A binder for this site on a bacterial YbhB/YbcL family Raf kinase inhibitor-like protein had to grip a surface made mostly of loops, where acidic side chains and exposed backbone lay among scattered nonpolar groups. Covering polar groups strips them of water, a cost that good packing and well-placed partners must repay.

Target sequence: MCTLKISSADFNANDRIPVAYTCDGDNINPSLEVSGVSVKTQSLVLIMDDIDAPEGIFTHWMVWNIDPAVKEIEEGVIPVGTAQGLNDSGRVGYTGPCPSSGLHHYHFRLYALDKKLALPEPVTRDELDEAMANHILEEDDLVGVYSREEI

Starting minibinder, 69 residues: QNFKKISEKELKEAEKQVRKFLRYLKRQGFKGEDAEKEFLEFLELLMKRYPSKEAYNFAIEEYKKMFLQ

Here is the predicted structure of the unmutated complex.
């Protein structure tokens, strides 16, 4: 049973991610909306990754210990009291789409956890995945696409 | 500077992160001083999480191998 939902005011599911949120623009996170969070939820985790990257999954953004009451992550901002991880571009926080070629699918994965996480900072994707294992109550996925190639 | 002992598991994770970052940096076409700047910023973050002399030396040696040869 899935009631958890993630969406964006900046693009529809399976549509192009606006340039402002990519390496060709301001390179900041888009706005994201959260609904359907159960009363059992103790924290939320958001992971953005690219499954089409040539050397395997490329993690663009990790936000963890998001308060379950959060309804929106505003453009270019994270909620107070949350933490961010070390992404695959070697930075803490958000790095937007910058595909070397072709159209890539970017997944904004939202997870509802039954606990808050106690992790060393900055956390890595492997460390976050391990800590989440067996604690995920619900999850949802928003997909956007982007290419740098001209039409 | 203020190096600490870390577990073998943490050292392997640090080494993995170094390799992932340097491959990314190479694929993005960074060279010369631009590559060095990006590497030093990454190294600061790496040492904050994995403050190990072994991890530091590994990062330096991998950078030299990939960008200075």
């Amino acid at each position: 049973m899935c009631t958890l939902k993630i969406s964006s005011a900046d693009f529809n599911a399976n549509d192009r991610i606006p340039v402002a949120y990519t390496c060709d623009g301001d390179n900041i996170n888009p706005s994201l909306e959260v609904s359907g969070v159960s009363v059992k939820t103790q924290s939320l985790v958001l992971i953005m990754d690219d499954i089409d990257a040539p050397e395997g999954i490329f993690t663009h953004w990790m936000v963890w210990n998001i308060d379950p009451a959060v309804k929106e992550i505003e453009e270019g901002v994270i909620p107070v009291g949350t933490a961010q991880g070390l992404n695959d571009s070697g930075r803490v926080g958000y790095t937007g789409p910058c595909p070397s070629s072709g159209l890539h699918h970017y997944h904004f994965r939202l997870y509802a956890l039954d606990k808050k996480l106690a992790l060393p900072e900055p956390v890595t994707r492997d460390e976050l995945d391990e800590a989440m294992a067996n604690h995920i109550l619900e999850e949802d996925d928003l997909v956007g696409v982007y290419s740098r190639e001209e039409i | 500077q203020n190096f600490k002992k870390i577990s073998e598991k943490e050292l392997k994770e640090a080494e993995k992160q170094v390799r992932k970052f340097l491959r990314y940096l190479k694929r993005q076409g960074f060279k010369g001083e631009d590559a060095e700047k990006e590497f030093l910023e990454f190294l600061e973050l790496l040492m904050k999480r994995y403050p190990s002399k072994e991890a530091y030396n590994f990062a330096i040696e991998e950078y030299k191998k990939m960008f200075l040869q």

Nothing was measured in the laboratory, and all structures and effects on binding were computed predictions. The binder met the target mainly through two helices. Each variant was made from, and compared with, the best design at that point, called the parent. Mutated positions always belong to the binder.

The first mutation was Y to L at position 24, in helix 1, where the tyrosine rested against target F58 and S89. Predicted affinity decreased sharply. The variant could not be placed on the target with confidence, so its contacts were unknown. Leucine probably lacked the reach and flat aromatic face needed to span those two loop residues.

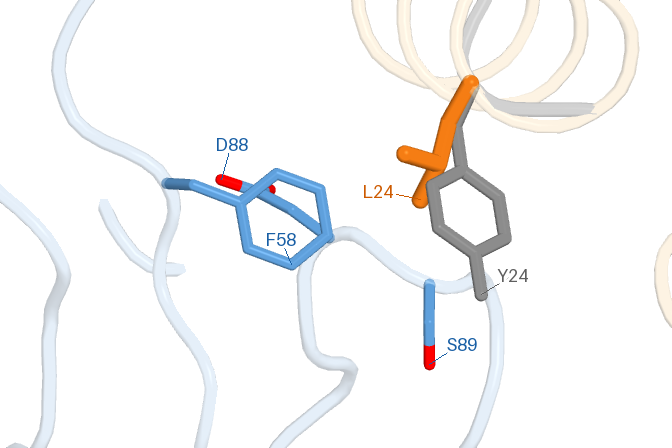
Y to L at position 24, laid onto the parent's pose, with the old side chain gray, the new one orange and target F58, D88 and S89 blue. Here and below, any dashes link polar atoms that lie close in one sampled model; the text follows the consensus of the predictions, so the two can differ.

In helix 2, F to Y at position 42 added a hydroxyl to a ring that lay on target G90. This was expected to hurt binding badly, and no reliable binding mode emerged. Glycine lets a ring approach the backbone closely, which may have left no room for an extra polar group at its tip.

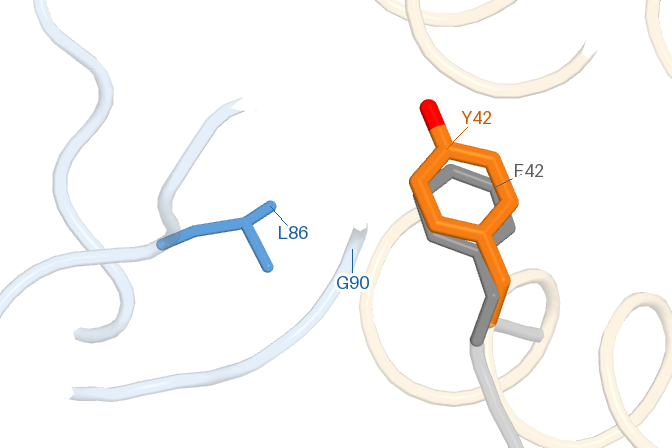
F to Y at position 42, with target L86 and G90.

F to H at position 21 changed a helix 1 ring that covered target S89 and G90. The modelled interface improved, and this variant became the parent. The histidine still touched G90 and also made a hydrogen bond to the backbone of S89. A ring with a polar nitrogen apparently suited this loop, covering it while offering its backbone a partner.

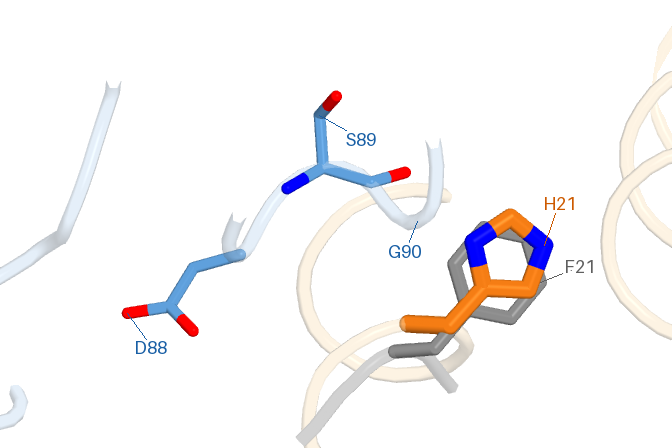
F to H at position 21, with target D88, S89 and G90.

K to D at position 20 reversed the charge of a helix 1 lysine that lay against target D88 and formed a salt bridge with it. The variant was far inferior by the score and had no trustworthy pose. The likely cause was the replacement of an attractive ion pair with two carboxylates that repel each other.

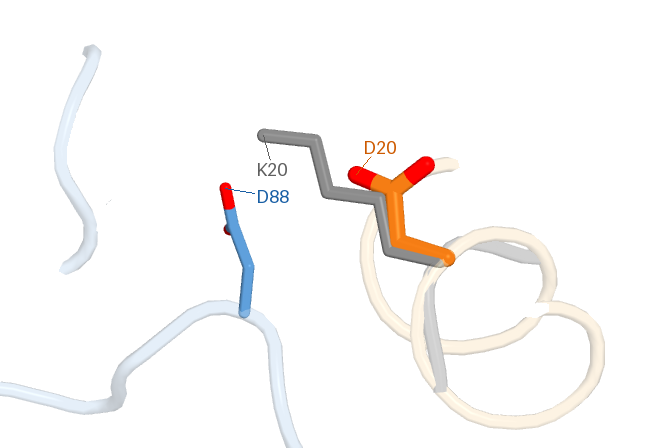
K to D at position 20, laid onto the parent's pose beside target D88.

The helix 1 glutamine replaced in Q to Y at position 17 had been in contact with target L86 and T124. The modelled interface deteriorated greatly. Tyrosine touched the same residues, but binder K9 lost its salt bridge to target E130, and binder E13 lost its hydrogen bond and packing with T124. The bulky ring may have levered that end of the helix away.

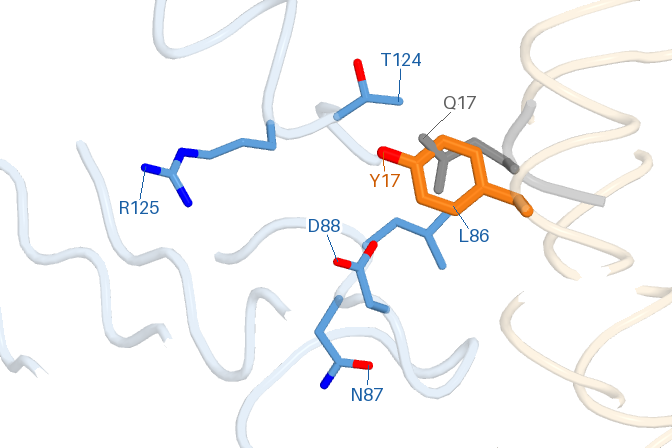
Q to Y at position 17, with target L86, D88 and T124.

R to A at position 49 cut back a helix 2 arginine that ran along target P120 and P122 and paired with the charge of E127. The mutation was predicted to weaken binding severely, and the binder's placement became uncertain. A methyl group presumably could replace neither the packing nor the salt bridge.

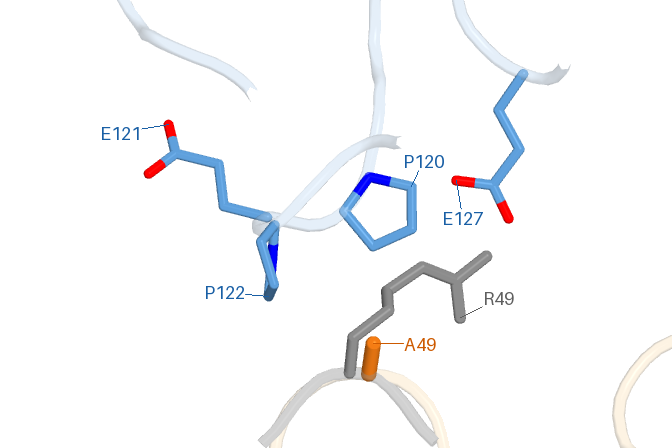
R to A at position 49, with target P120, P122 and E127.

R to Q at position 49 put a neutral amide in place of the same arginine, with its contacts to the two target prolines and E127. Predicted affinity again decreased steeply, with no dependable pose. Moderate length and polarity seemed insufficient, although the two variants did not separate the need for arginine's charge from the need for its reach.

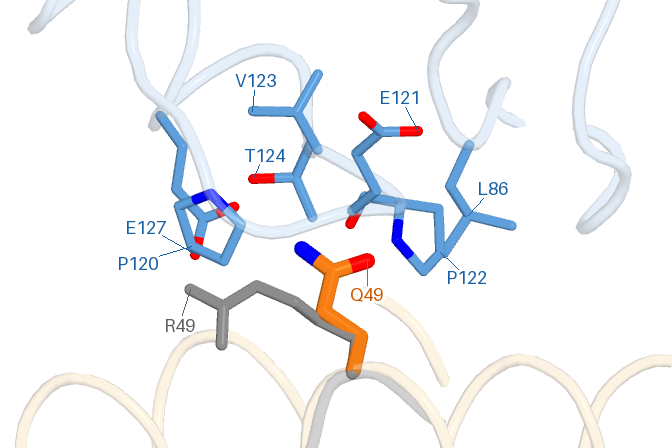
R to Q at position 49, laid onto the parent's pose near target P120, P122 and E127.

E to L at position 13 removed a helix 1 glutamate that hydrogen-bonded to target T124 and touched both it and the similarly charged D126. The variant was superior by the score and was carried forward. Leucine settled against target D126 and E127, probably relieving repulsion while keeping the surface covered. Elsewhere, binder Q17 gained a hydrogen bond to target D88, binder K20 gained one to the backbone of target I57, and binder L45 reached target L86. A salt bridge between binder R23 and target E55 was lost.

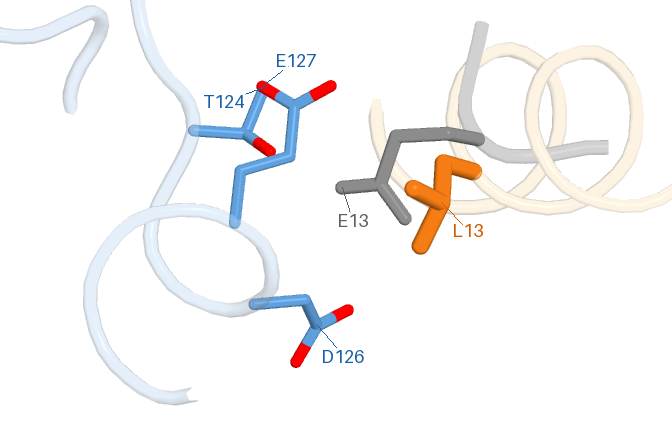
E to L at position 13, with target T124, D126 and E127.

With H21 and L13 now in the parent, F to D at position 42 exchanged the ring over target G90 for a short acid. This was expected to hurt binding, even though the aspartate kept contact with G90 and formed a salt bridge with target R91. Binder H21 moved its hydrogen bond from the backbone of target S89 to that of N87 and touched L86 and D88, while binder K20 lost its bond to target I57. The new ion pair apparently did not make up for the missing ring.

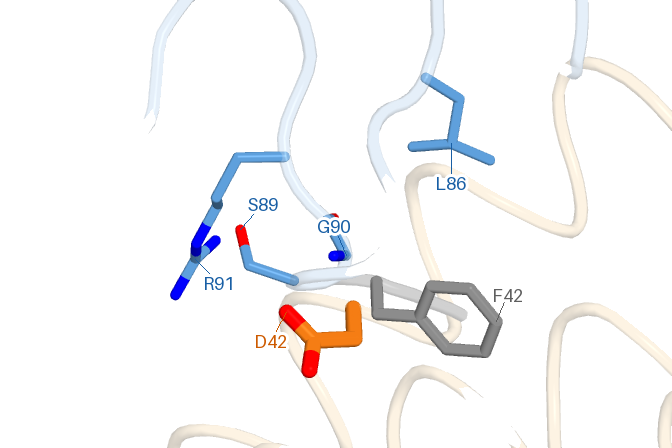
F to D at position 42, with target S89, G90 and R91.

Q to H at position 17 replaced the glutamine that now hydrogen-bonded to target D88 and leaned on T124. Predicted affinity decreased. Histidine lay against target L86 and T124 without bonding to D88, perhaps because a rigid ring could not adapt to this spot as the flexible amide had.

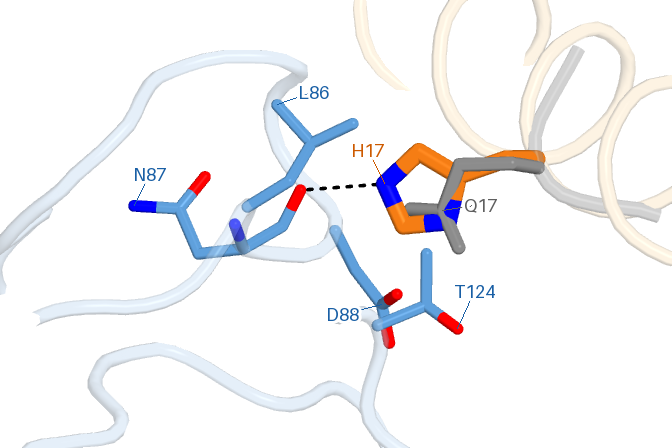
Q to H at position 17, with target L86, D88 and T124.

Q to T at position 17 shortened the same side chain between target D88 and T124. This variant was also inferior by the score. Threonine only grazed target L86 and T124, although binder K48 gained a contact with target P122. Threonine seemed too short to fill the space that glutamine occupied.

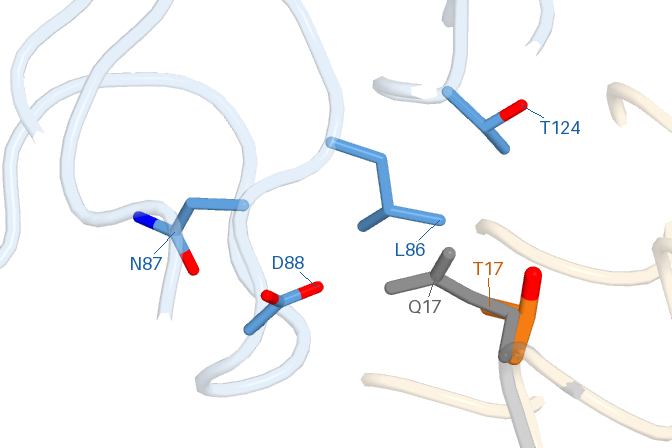
Q to T at position 17, with target L86, D88 and T124.

Next door, K to V at position 16 replaced a lysine that formed a salt bridge with target D126. The modelled interface deteriorated. Valine hardly reached D126, and the hydrogen bonds from binder Q17 and K20 to the target disappeared. A long, positive side chain probably both complemented the acid and steadied this stretch of helix.

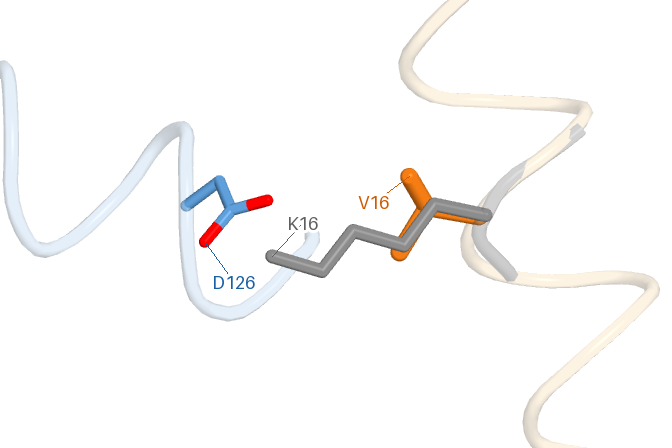
K to V at position 16, with target D126.

L to A at position 13 trimmed the leucine lying on target D126 and E127. The change was predicted to weaken binding. Alanine made no lasting contact with the target, and binder Q17 and K20 again lost their hydrogen bonds. Since alanine is also uncharged, leucine's advantage likely involved its bulk as well as the removal of an acid.

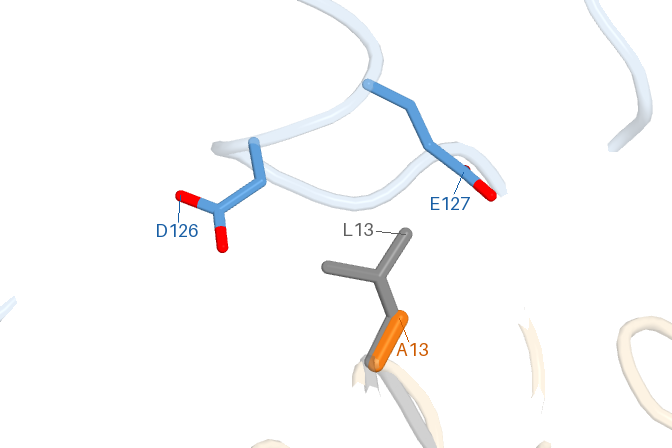
L to A at position 13, with target D126 and E127.

K to R at position 20 conserved the charge of the lysine that paired with target D88 and hydrogen-bonded to the backbone of I57. Predicted affinity decreased. Arginine retained the packing and salt bridge at D88 but not the backbone bond, suggesting that lysine's compact tip fitted better than a broad guanidinium group.

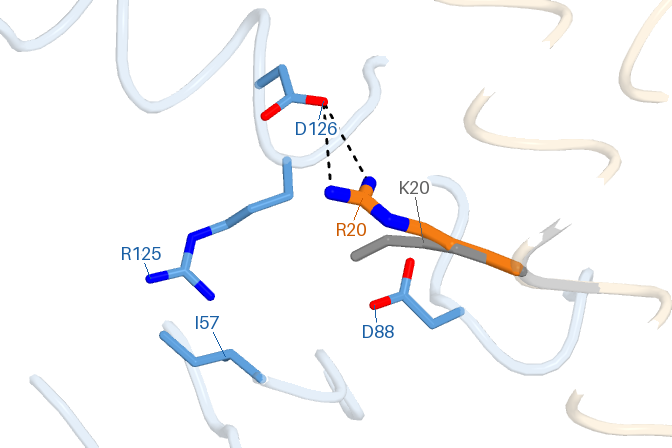
K to R at position 20, with target I57, D88, R125 and D126.

K to H at position 20 put a shorter, largely neutral ring where lysine linked target D88 and I57. The modelled interface deteriorated markedly. Histidine still touched D88 but made neither the salt bridge nor the backbone bond, and binder Q17 came off target T124. Taken together, the variants here suggested that positive charge mattered most, and shape second.

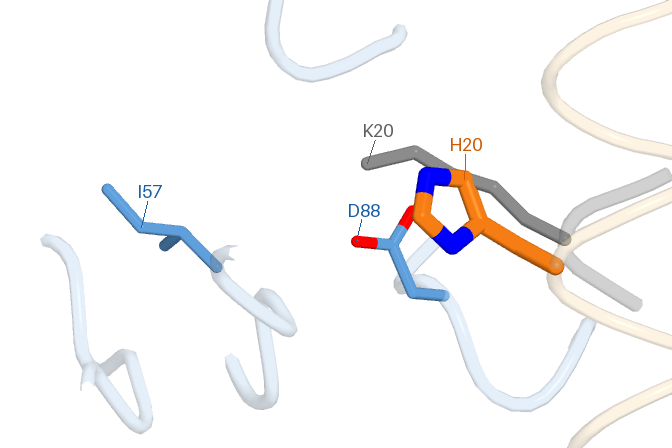
K to H at position 20, with target I57 and D88.

In the loop after helix 2, Y to F at position 50 took the hydroxyl from a tyrosine that sat on target T124 and hydrogen-bonded to E127. The mutation was predicted to strengthen binding and joined the parent. Phenylalanine stayed on T124, binder K48 came against target P122, and binder Q17 gave up its bond to target D88. The hydroxyl's bond may not have repaid the cost of shedding water, though the contacts alone did not explain the gain.

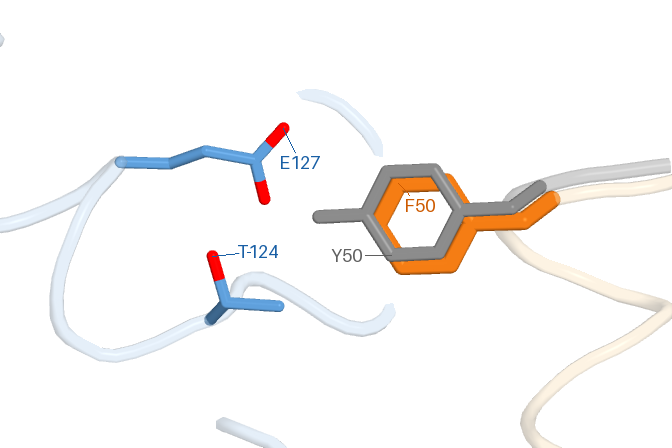
Y to F at position 50, with target T124 and E127.

K to L at position 48 altered the helix 2 lysine that had just come to touch target P122. Predicted affinity was essentially unchanged, and the parent was kept. Leucine merely brushed target E121 and P122, while binder R27 gained a contact with target F58. The lysine's contact was probably a minor one.

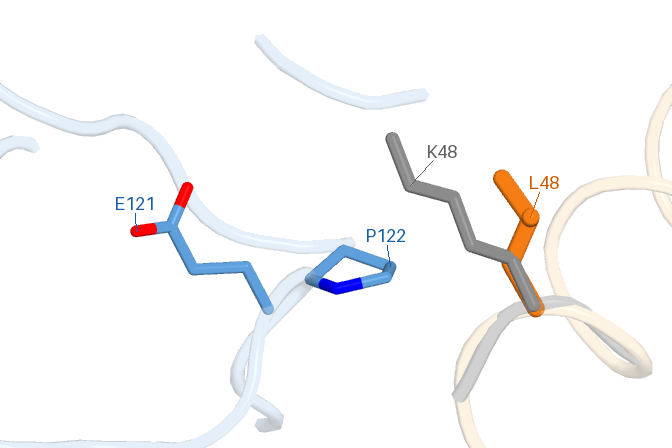
K to L at position 48, with target E121 and P122.

F to L at position 42 swapped the ring on target G90 for a branched, nonpolar side chain. By the score, the variant was inferior. Leucine still met G90, but binder K48 parted from target P122. Along with the tyrosine and aspartate variants, this suggested that a flat, unsubstituted ring best matched the backbone at the glycine.

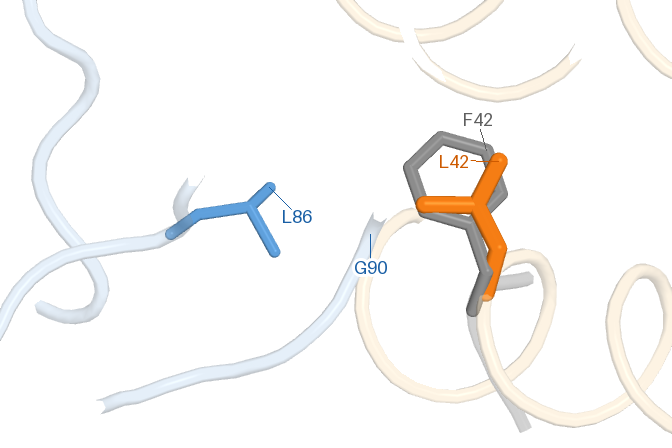
F to L at position 42, with target L86 and G90.

The best design overall combined E to L at position 13, F to H at position 21 and Y to F at position 50. It was far superior to the start by the score, and its interface was predicted with confidence.

Final sequence: QNFKKISEKELKLAEKQVRKHLRYLKRQGFKGEDAEKEFLEFLELLMKRFPSKEAYNFAIEEYKKMFLQ

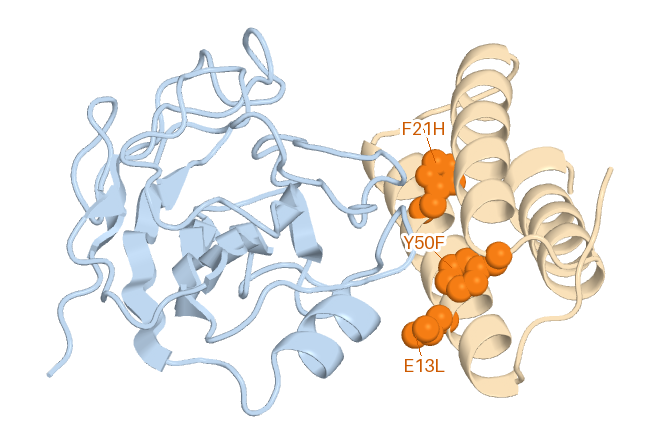
The final complex, with the target pale blue, the binder pale orange and the side chains that differ from the start as orange spheres.

The predictions favored a binder that met the target's acids with long, positive side chains: K16 at target D126, K20 at target D88, and R49 at target E127 and along the nearby prolines. They favored rings over the loops, with Y24 on target F58 and S89, F42 on target G90, and a polar H21 bonded to the backbone of target S89. Around target T124 to E127, they preferred nonpolar cover from binder L13 and F50, together with a slim, flexible Q17. Salt bridges from binder K9, R27 and E38 were also modelled, but those positions were never varied.

The changes to avoid, by the same predictions, were an acid or a very small residue at position 13, a ring or a short branched side chain at 17, loss of positive charge at 16, 20 or 49, loss of the ring at 24 or 42, and a ring hydroxyl at 42 or 50.